The target is a protein adenylyltransferase from Methanospirillum.

Target sequence: MNRVDTCDEIRDIINLHRKNLQKKYHITRIGIFGSAARNDLKDTSDIDILVEFDQSVGFFLMSHLQNEMRLLLGRDVDLTTPGALHPLLRSSIMEDIVYV

Starting nanobody, numbered sequentially along the chain: QVQLVESGGALVQPGGSLRLSCAASGFTVSTYGMRWYRQAPGKEREWVAYIFSRKDRTSYEDSVKGRFTISRDDARNTVYLQMNSLKPEDTAVYYCAKGDNRRRGPPEFSWGQGTQVTVSS

Backbone model:
Amino acid sequence: MNRVDTCDEIRDIINLHRKNLQKKYHITRIGIFGSAARNDLKDTSDIDILVEFDQSVGFFLMSHLQNEMRLLLGRDVDLTTPGALHPLLRSSIMEDIVYV
Amino acid sequence: QVQLVESGGALVQPGGSLRLSCAASGFTVSTYGMRWYRQAPGKEREWVAYIFSRKDRTSYEDSVKGRFTISRDDARNTVYLQMNSLKPEDTAVYYCAKGDNRRRGPPEFSWGQGTQVTVSS
């Protein structure tokens, strides 16, 4: 599996698989934030991803999605939702977010 | 002006091989993620193969993995798709596409005109 190293690579790989991901996991929007969005990934860096869904999803589906993204991107993925963001961090994250 | 010209599509028998070419002008293929898509009659255009910018790394849609190989020749500014063990379900118009560097919203692609591949049983 090819490891992604830049924001553009993450964006490209996610979009190549977007139709399948959206259908399987009910996703409406995907955003990249943190070091990945700033092109500041180190060799051990995780990828911070925010997802929005068109229906309520459980932790089991979230866990499967996180693992599938890890396999696609070749790096560990920290998956979150808008409602799960810490209130003190929400505005800075939304300022840096790169939607794909 | 960006231009992509696909060629090499043909009628082949199942189990056969074919090599598609995508000649590019107006940009350098190695500086973008380049990809092949295909569209069968009555179906949506779907991703087939991807080659990373500045790397010899590739990714493939599951149904073609092990049979198709994307590559590029930087000297000719050309991207290739080698297709082996062809099946009737591979019948489609094949398109080469250049991605963009837009950070927001869906990616905007530059597309070629396509080349027809027909695998007849």

Every structure and every gain or loss in binding here is a computational prediction, and none has been checked by measurement.

## Position 33: serine

We begin with G33S, in the nanobody's CDR1, and the design is predicted to bind about as tightly as the start. The glycine only grazes the target's D12, whereas serine offers that aspartate a hydrogen bond. Elsewhere, though, the binder's R103 stops resting against target V98. Perhaps the gain and the loss cancel, or perhaps the new bond is worth little. We keep the starting design as the current lead.

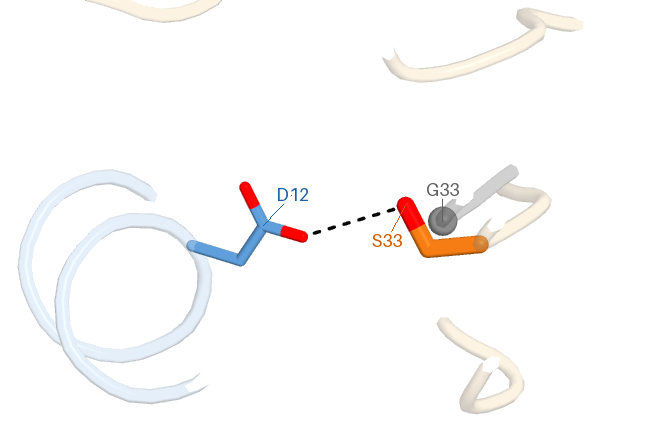
G33S beside target D12, with the old side chain in gray, the new one in orange and target residues in blue. The close-ups each come from a single predicted structure, whose polar contacts are dashed; only those that persist from model to model count as bonds in the text.

## Position 58: leucine

With T58L, in CDR2, the nanobody is predicted to bind more weakly. The threonine has a backbone hydrogen bond to the target's N2, and you might expect that to survive a change of side chain. But the leucine design cannot be placed reliably on the target, so we cannot tell whether it does. A small, branched threonine may help hold this stretch of backbone in position.

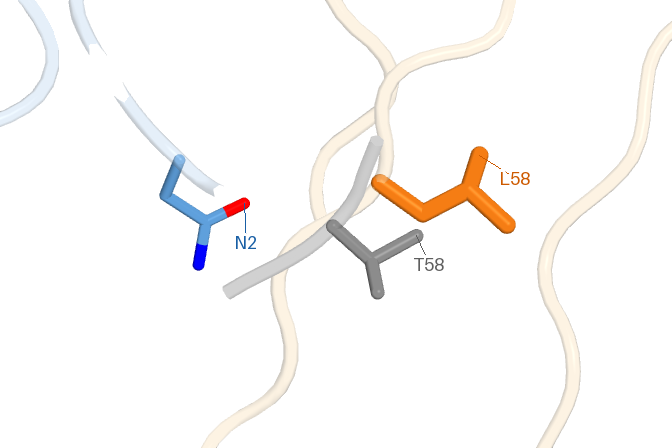
T58L, shown with target N2.

## Positions 50 and 58: phenylalanine and aspartate

Now we pair Y50F with T58D, both in CDR2, and the result is predicted to bind far more weakly. In the current lead, Y50 lies against the target's D12, I13 and L16 and hydrogen-bonds to D12. Phenylalanine keeps the ring but lacks the hydroxyl, while aspartate puts a charge on the residue that holds target N2. Either could be costly. With no dependable model of this complex, and neither change tried alone, we cannot divide the blame.

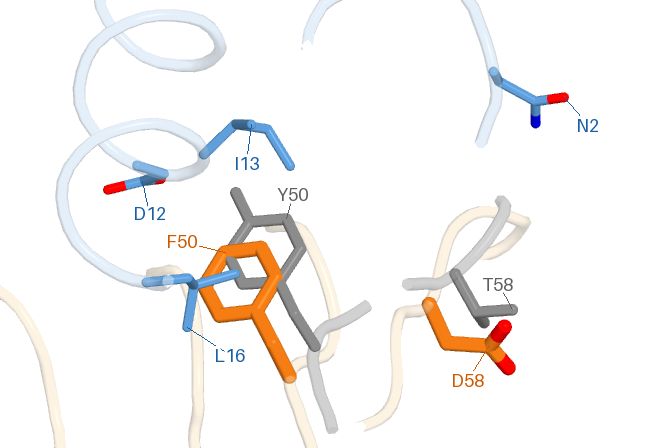
Y50F and T58D with target N2, D12, I13 and L16.

## Position 53: phenylalanine

S53F, also in CDR2, gives a design predicted to bind much more weakly. The serine sits at the fringe of the target's E9, and no trustworthy placement emerges for its replacement. A reasonable guess is that a large, oily ring fits poorly beside a charged helix surface. Light contact need not mean there is room to fill.

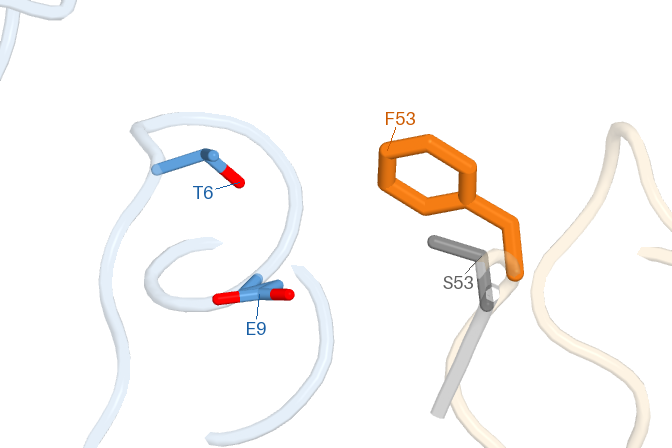
S53F near target T6 and E9.

## Position 33: tyrosine

Back in CDR1, the G33Y design is predicted to bind far more weakly than the current lead. Glycine just reaches target D12, and serine is tolerated in its place, but tyrosine leaves the binding arrangement uncertain. That contrast suggests a narrow space against the target helix, with room for only a small side chain.

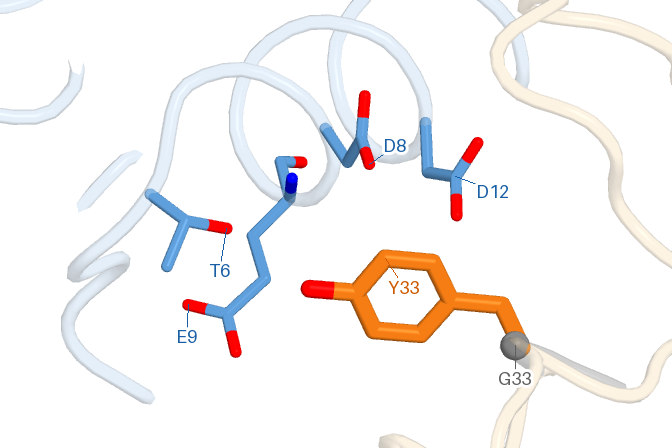
G33Y laid onto the earlier design's pose, with target T6, D8, E9 and D12.

## Position 105: tyrosine

In CDR3, the G105Y design is predicted to bind more tightly. The glycine makes a backbone-to-backbone hydrogen bond with the target's Y99. Tyrosine instead settles against target R29, Y99 and V100, where a strand meets the end of the chain. Nearby, binder R104 gains a backbone hydrogen bond to target R11, and binder P107 leaves target N15.

The likely benefit is buried surface, since a ring can cover valine, another ring and the hydrocarbon stem of arginine. This design becomes the current lead.

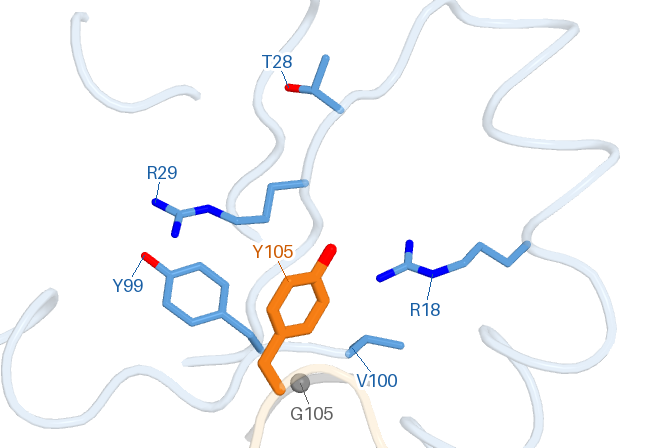
G105Y with target R18, T28, R29, Y99 and V100.

## Position 99: glutamate

Add G99E in the binder's CDR3, and it is predicted to bind much more weakly. This glycine has no consistent partner on the target, and the glutamate design yields no reliable complex to inspect. Target R11 and D12 are both in the neighborhood, so repulsion from D12 is one possibility, though we have no contacts to confirm it.

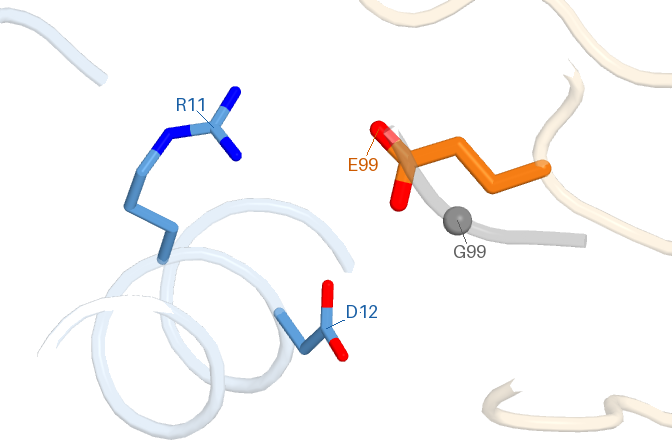
G99E with target R11 and D12.

## Positions 57 and 103: aspartate and serine

The design combining R57D in CDR2 with R103S in CDR3 is predicted to bind far more weakly. In the current lead, R57 leans on target N2, while R103 lies along target C7 and V98 and hydrogen-bonds to the backbone of A37. Both replacements are shorter and give up positive charge near an acidic part of the target. Lost reach or altered charge could be responsible, but the new contacts are uncertain and the two changes cannot be separated.

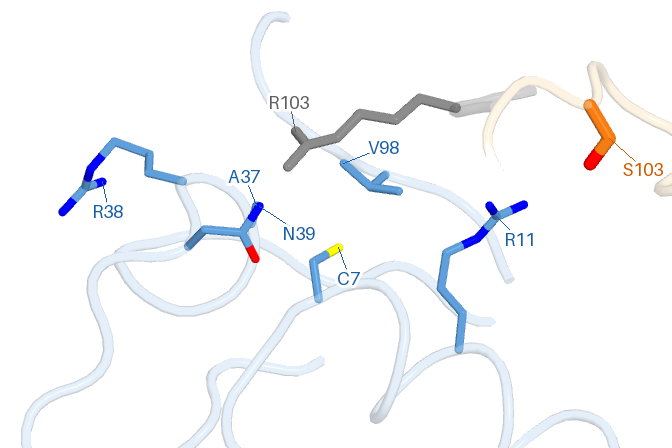
R103S laid onto the earlier design's pose, with target C7, R11, A37, R38, N39 and V98.

## Position 33: arginine

With G33R, the nanobody is predicted to bind much more weakly. On charge alone, arginine looks attractive where glycine brushes target D12. Yet no convincing bound arrangement appears. As with tyrosine, the simplest reading is that the side chain is too big.

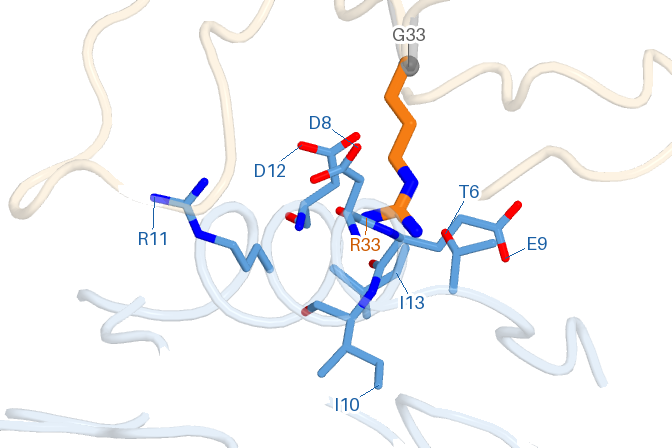
G33R laid onto the earlier design's pose, with target residues including D8, E9, D12 and I13.

## Positions 59 and 99: threonine and histidine

Next come S59T in CDR2 and G99H in CDR3, and this design is predicted to bind more tightly. The serine skims target N2, and threonine extends that faint contact to I13 and L16. Histidine, where glycine had no steady partner, rests against target R11 and hydrogen-bonds to D12. Target N15 also gains a hydrogen bond from binder R35 and packing from binder F109.

Histidine can donate a hydrogen bond without glutamate's negative charge, which may suit this spot, but we cannot credit it alone. Both changes join Y105 in the current lead.

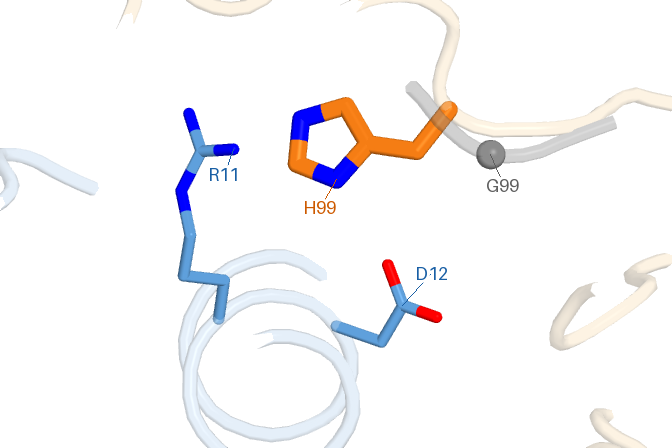
G99H with target R11 and D12.

## Position 105: valine

Y105V leaves predicted binding essentially unchanged. Tyrosine covers target R29, Y99 and V100, while valine reaches only V100. Binder R35 also loses its contacts with target N15 and L16, and binder H99 its packing against target R11. The contacts do not explain why all this costs so little, although covering V100 may be much of what position 105 needs to do. The current lead keeps its tyrosine.

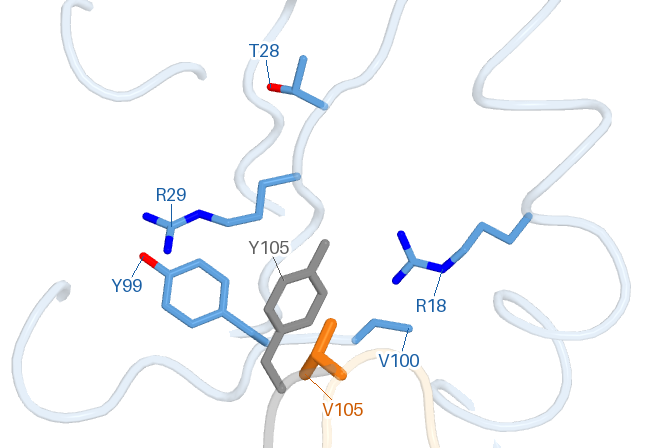
Y105V with target R18, T28, R29, Y99 and V100.

## Position 35: histidine

The R35H design, changed in CDR1, is predicted to bind far more weakly. Arginine forms a salt bridge with target D12, lies against D12 and L16, and hydrogen-bonds to N15. Histidine is shorter and mostly uncharged at neutral pH, so it probably cannot maintain the salt bridge. The modelled complex is too uncertain to show what it does instead.

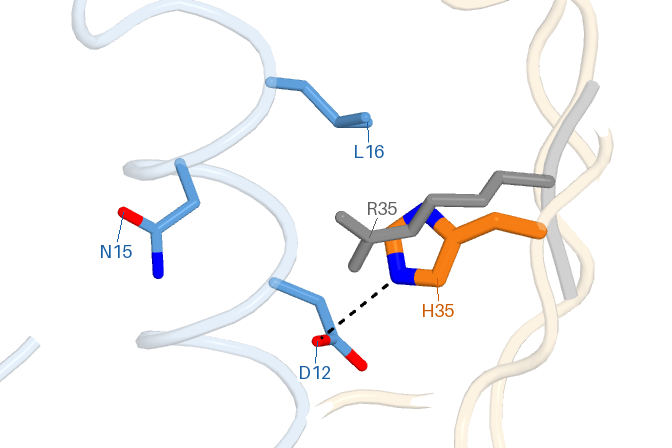
R35H with target D12, N15 and L16.

## Position 33: lysine

Put G33K into the current lead, and it is predicted to bind much more weakly. We go from a glycine that hardly meets target D12 to a design with no settled position on the target. Tyrosine, arginine and lysine now tell a consistent story: bulk seems to be the problem, even when the side chain is flexible and its charge complementary.

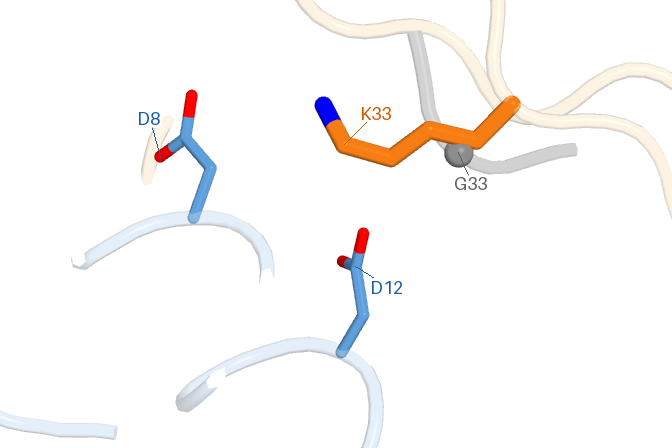
G33K near target D8 and D12.

## Position 53: lysine

S53K produces a design predicted to bind more weakly. Where serine only grazes target E9, lysine makes a salt bridge with target D8. Meanwhile, binder R35 and F109 both let go of target N15. An exposed salt bridge often earns little, because both charges are already comfortable in water. Taken with S53F, this suggests that larger residues here disturb the fit, and the serine stays.

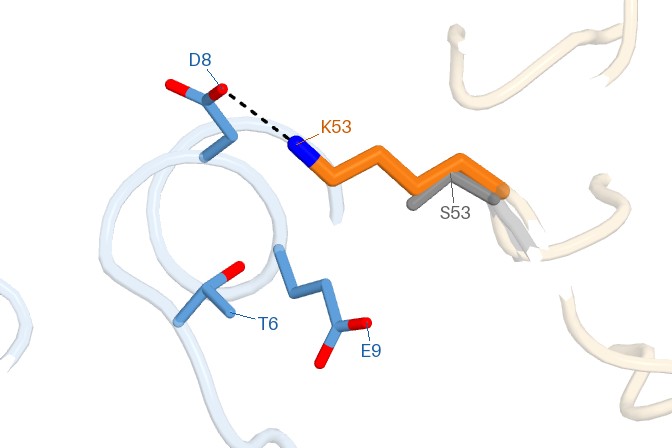
S53K with target T6, D8 and E9.

## Positions 52 and 102: two asparagines

When F52N in CDR2 comes with R102N in CDR3, the nanobody is predicted to bind far more weakly. F52 spreads over target N2, E9 and I13, and R102 in the current lead lies against target D8 and forms a salt bridge with it. Neither asparagine can be located with confidence. Losing the aromatic cover over I13 is a plausible cost, but this pair does not isolate it.

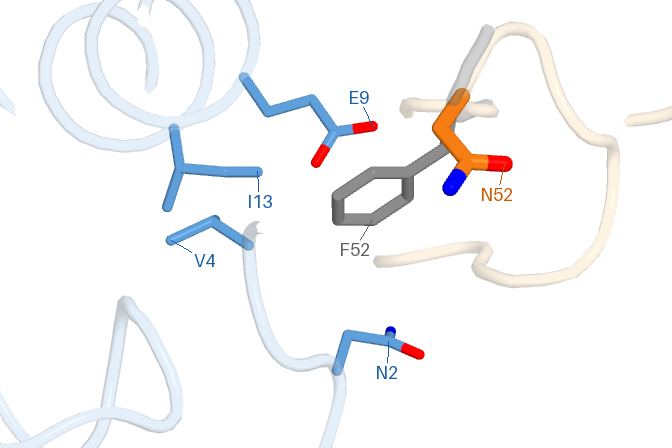
F52N laid onto the earlier design's pose, with target N2, V4, E9 and I13.

## Position 102: aspartate

With R102D alone, the design is predicted to bind more tightly. The packing and salt bridge with target D8 disappear, aspartate makes only glancing contact with target R11, and binder R35 loses its hydrogen bond to target N15. These contacts do not account for the gain, though attraction to R11, or less repulsion within an arginine-rich CDR3, might contribute.

Since this arginine is dispensable, suspicion in the previous pair shifts toward F52N, without settling the matter. We carry R102D forward.

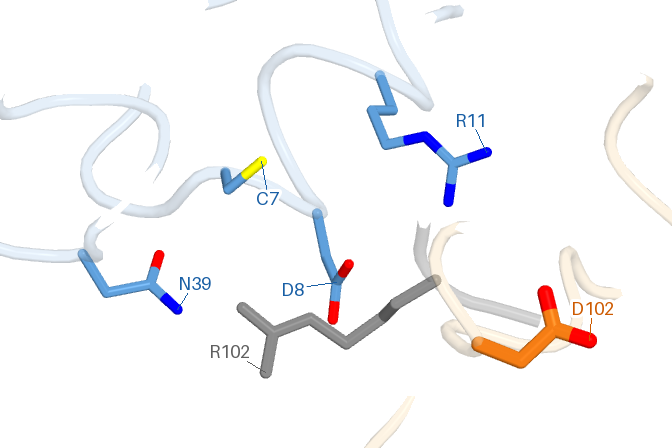
R102D with target C7, D8, R11 and N39.

## What this target wants from a binder

The best design of the series carries S59T, G99H, R102D and G105Y. It is predicted to bind far more tightly than the start, and its interface is modelled with moderate confidence.

Final sequence: QVQLVESGGALVQPGGSLRLSCAASGFTVSTYGMRWYRQAPGKEREWVAYIFSRKDRTTYEDSVKGRFTISRDDARNTVYLQMNSLKPEDTAVYYCAKHDNDRRYPPEFSWGQGTQVTVSS

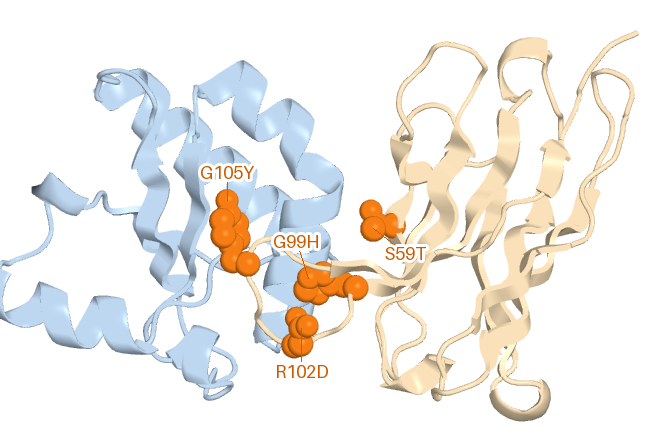
The whole final complex, with the target in pale blue, the binder in pale orange and side chains that differ from the start as orange spheres.

The predictions favor a binder built around the target helix that carries D12. That aspartate takes a salt bridge from a long, positive R35 and a hydrogen bond from Y50. The binder's aromatic W47, Y50 and F52 together cover target I13, L16 and H17. At the edges, binder K55 pairs with target D5 and E9, binder E44 pairs with target K19, and binder R57 and T58 hold target N2. Of these, E44, W47 and K55 are never varied, so their roles rest on the modelled contacts alone.

In CDR3, the predictions favor tyrosine or valine at 105 against target V100, and aspartate over arginine at 102. They also favor histidine at 99, beside target R11, in company with threonine at 59, and the best design retains the long R103 that reaches target A37 and V98.

They argue against bulky residues at binder positions 33 and 53, histidine at 35, leucine at 58 and glutamate at 99, and against the paired replacements tried at 50 and 58, 57 and 103, and 52 and 102. Nor do they reward a salt bridge to target D8 for its own sake: one design gains it and is predicted to bind more weakly, while another gives it up and is predicted to bind more tightly.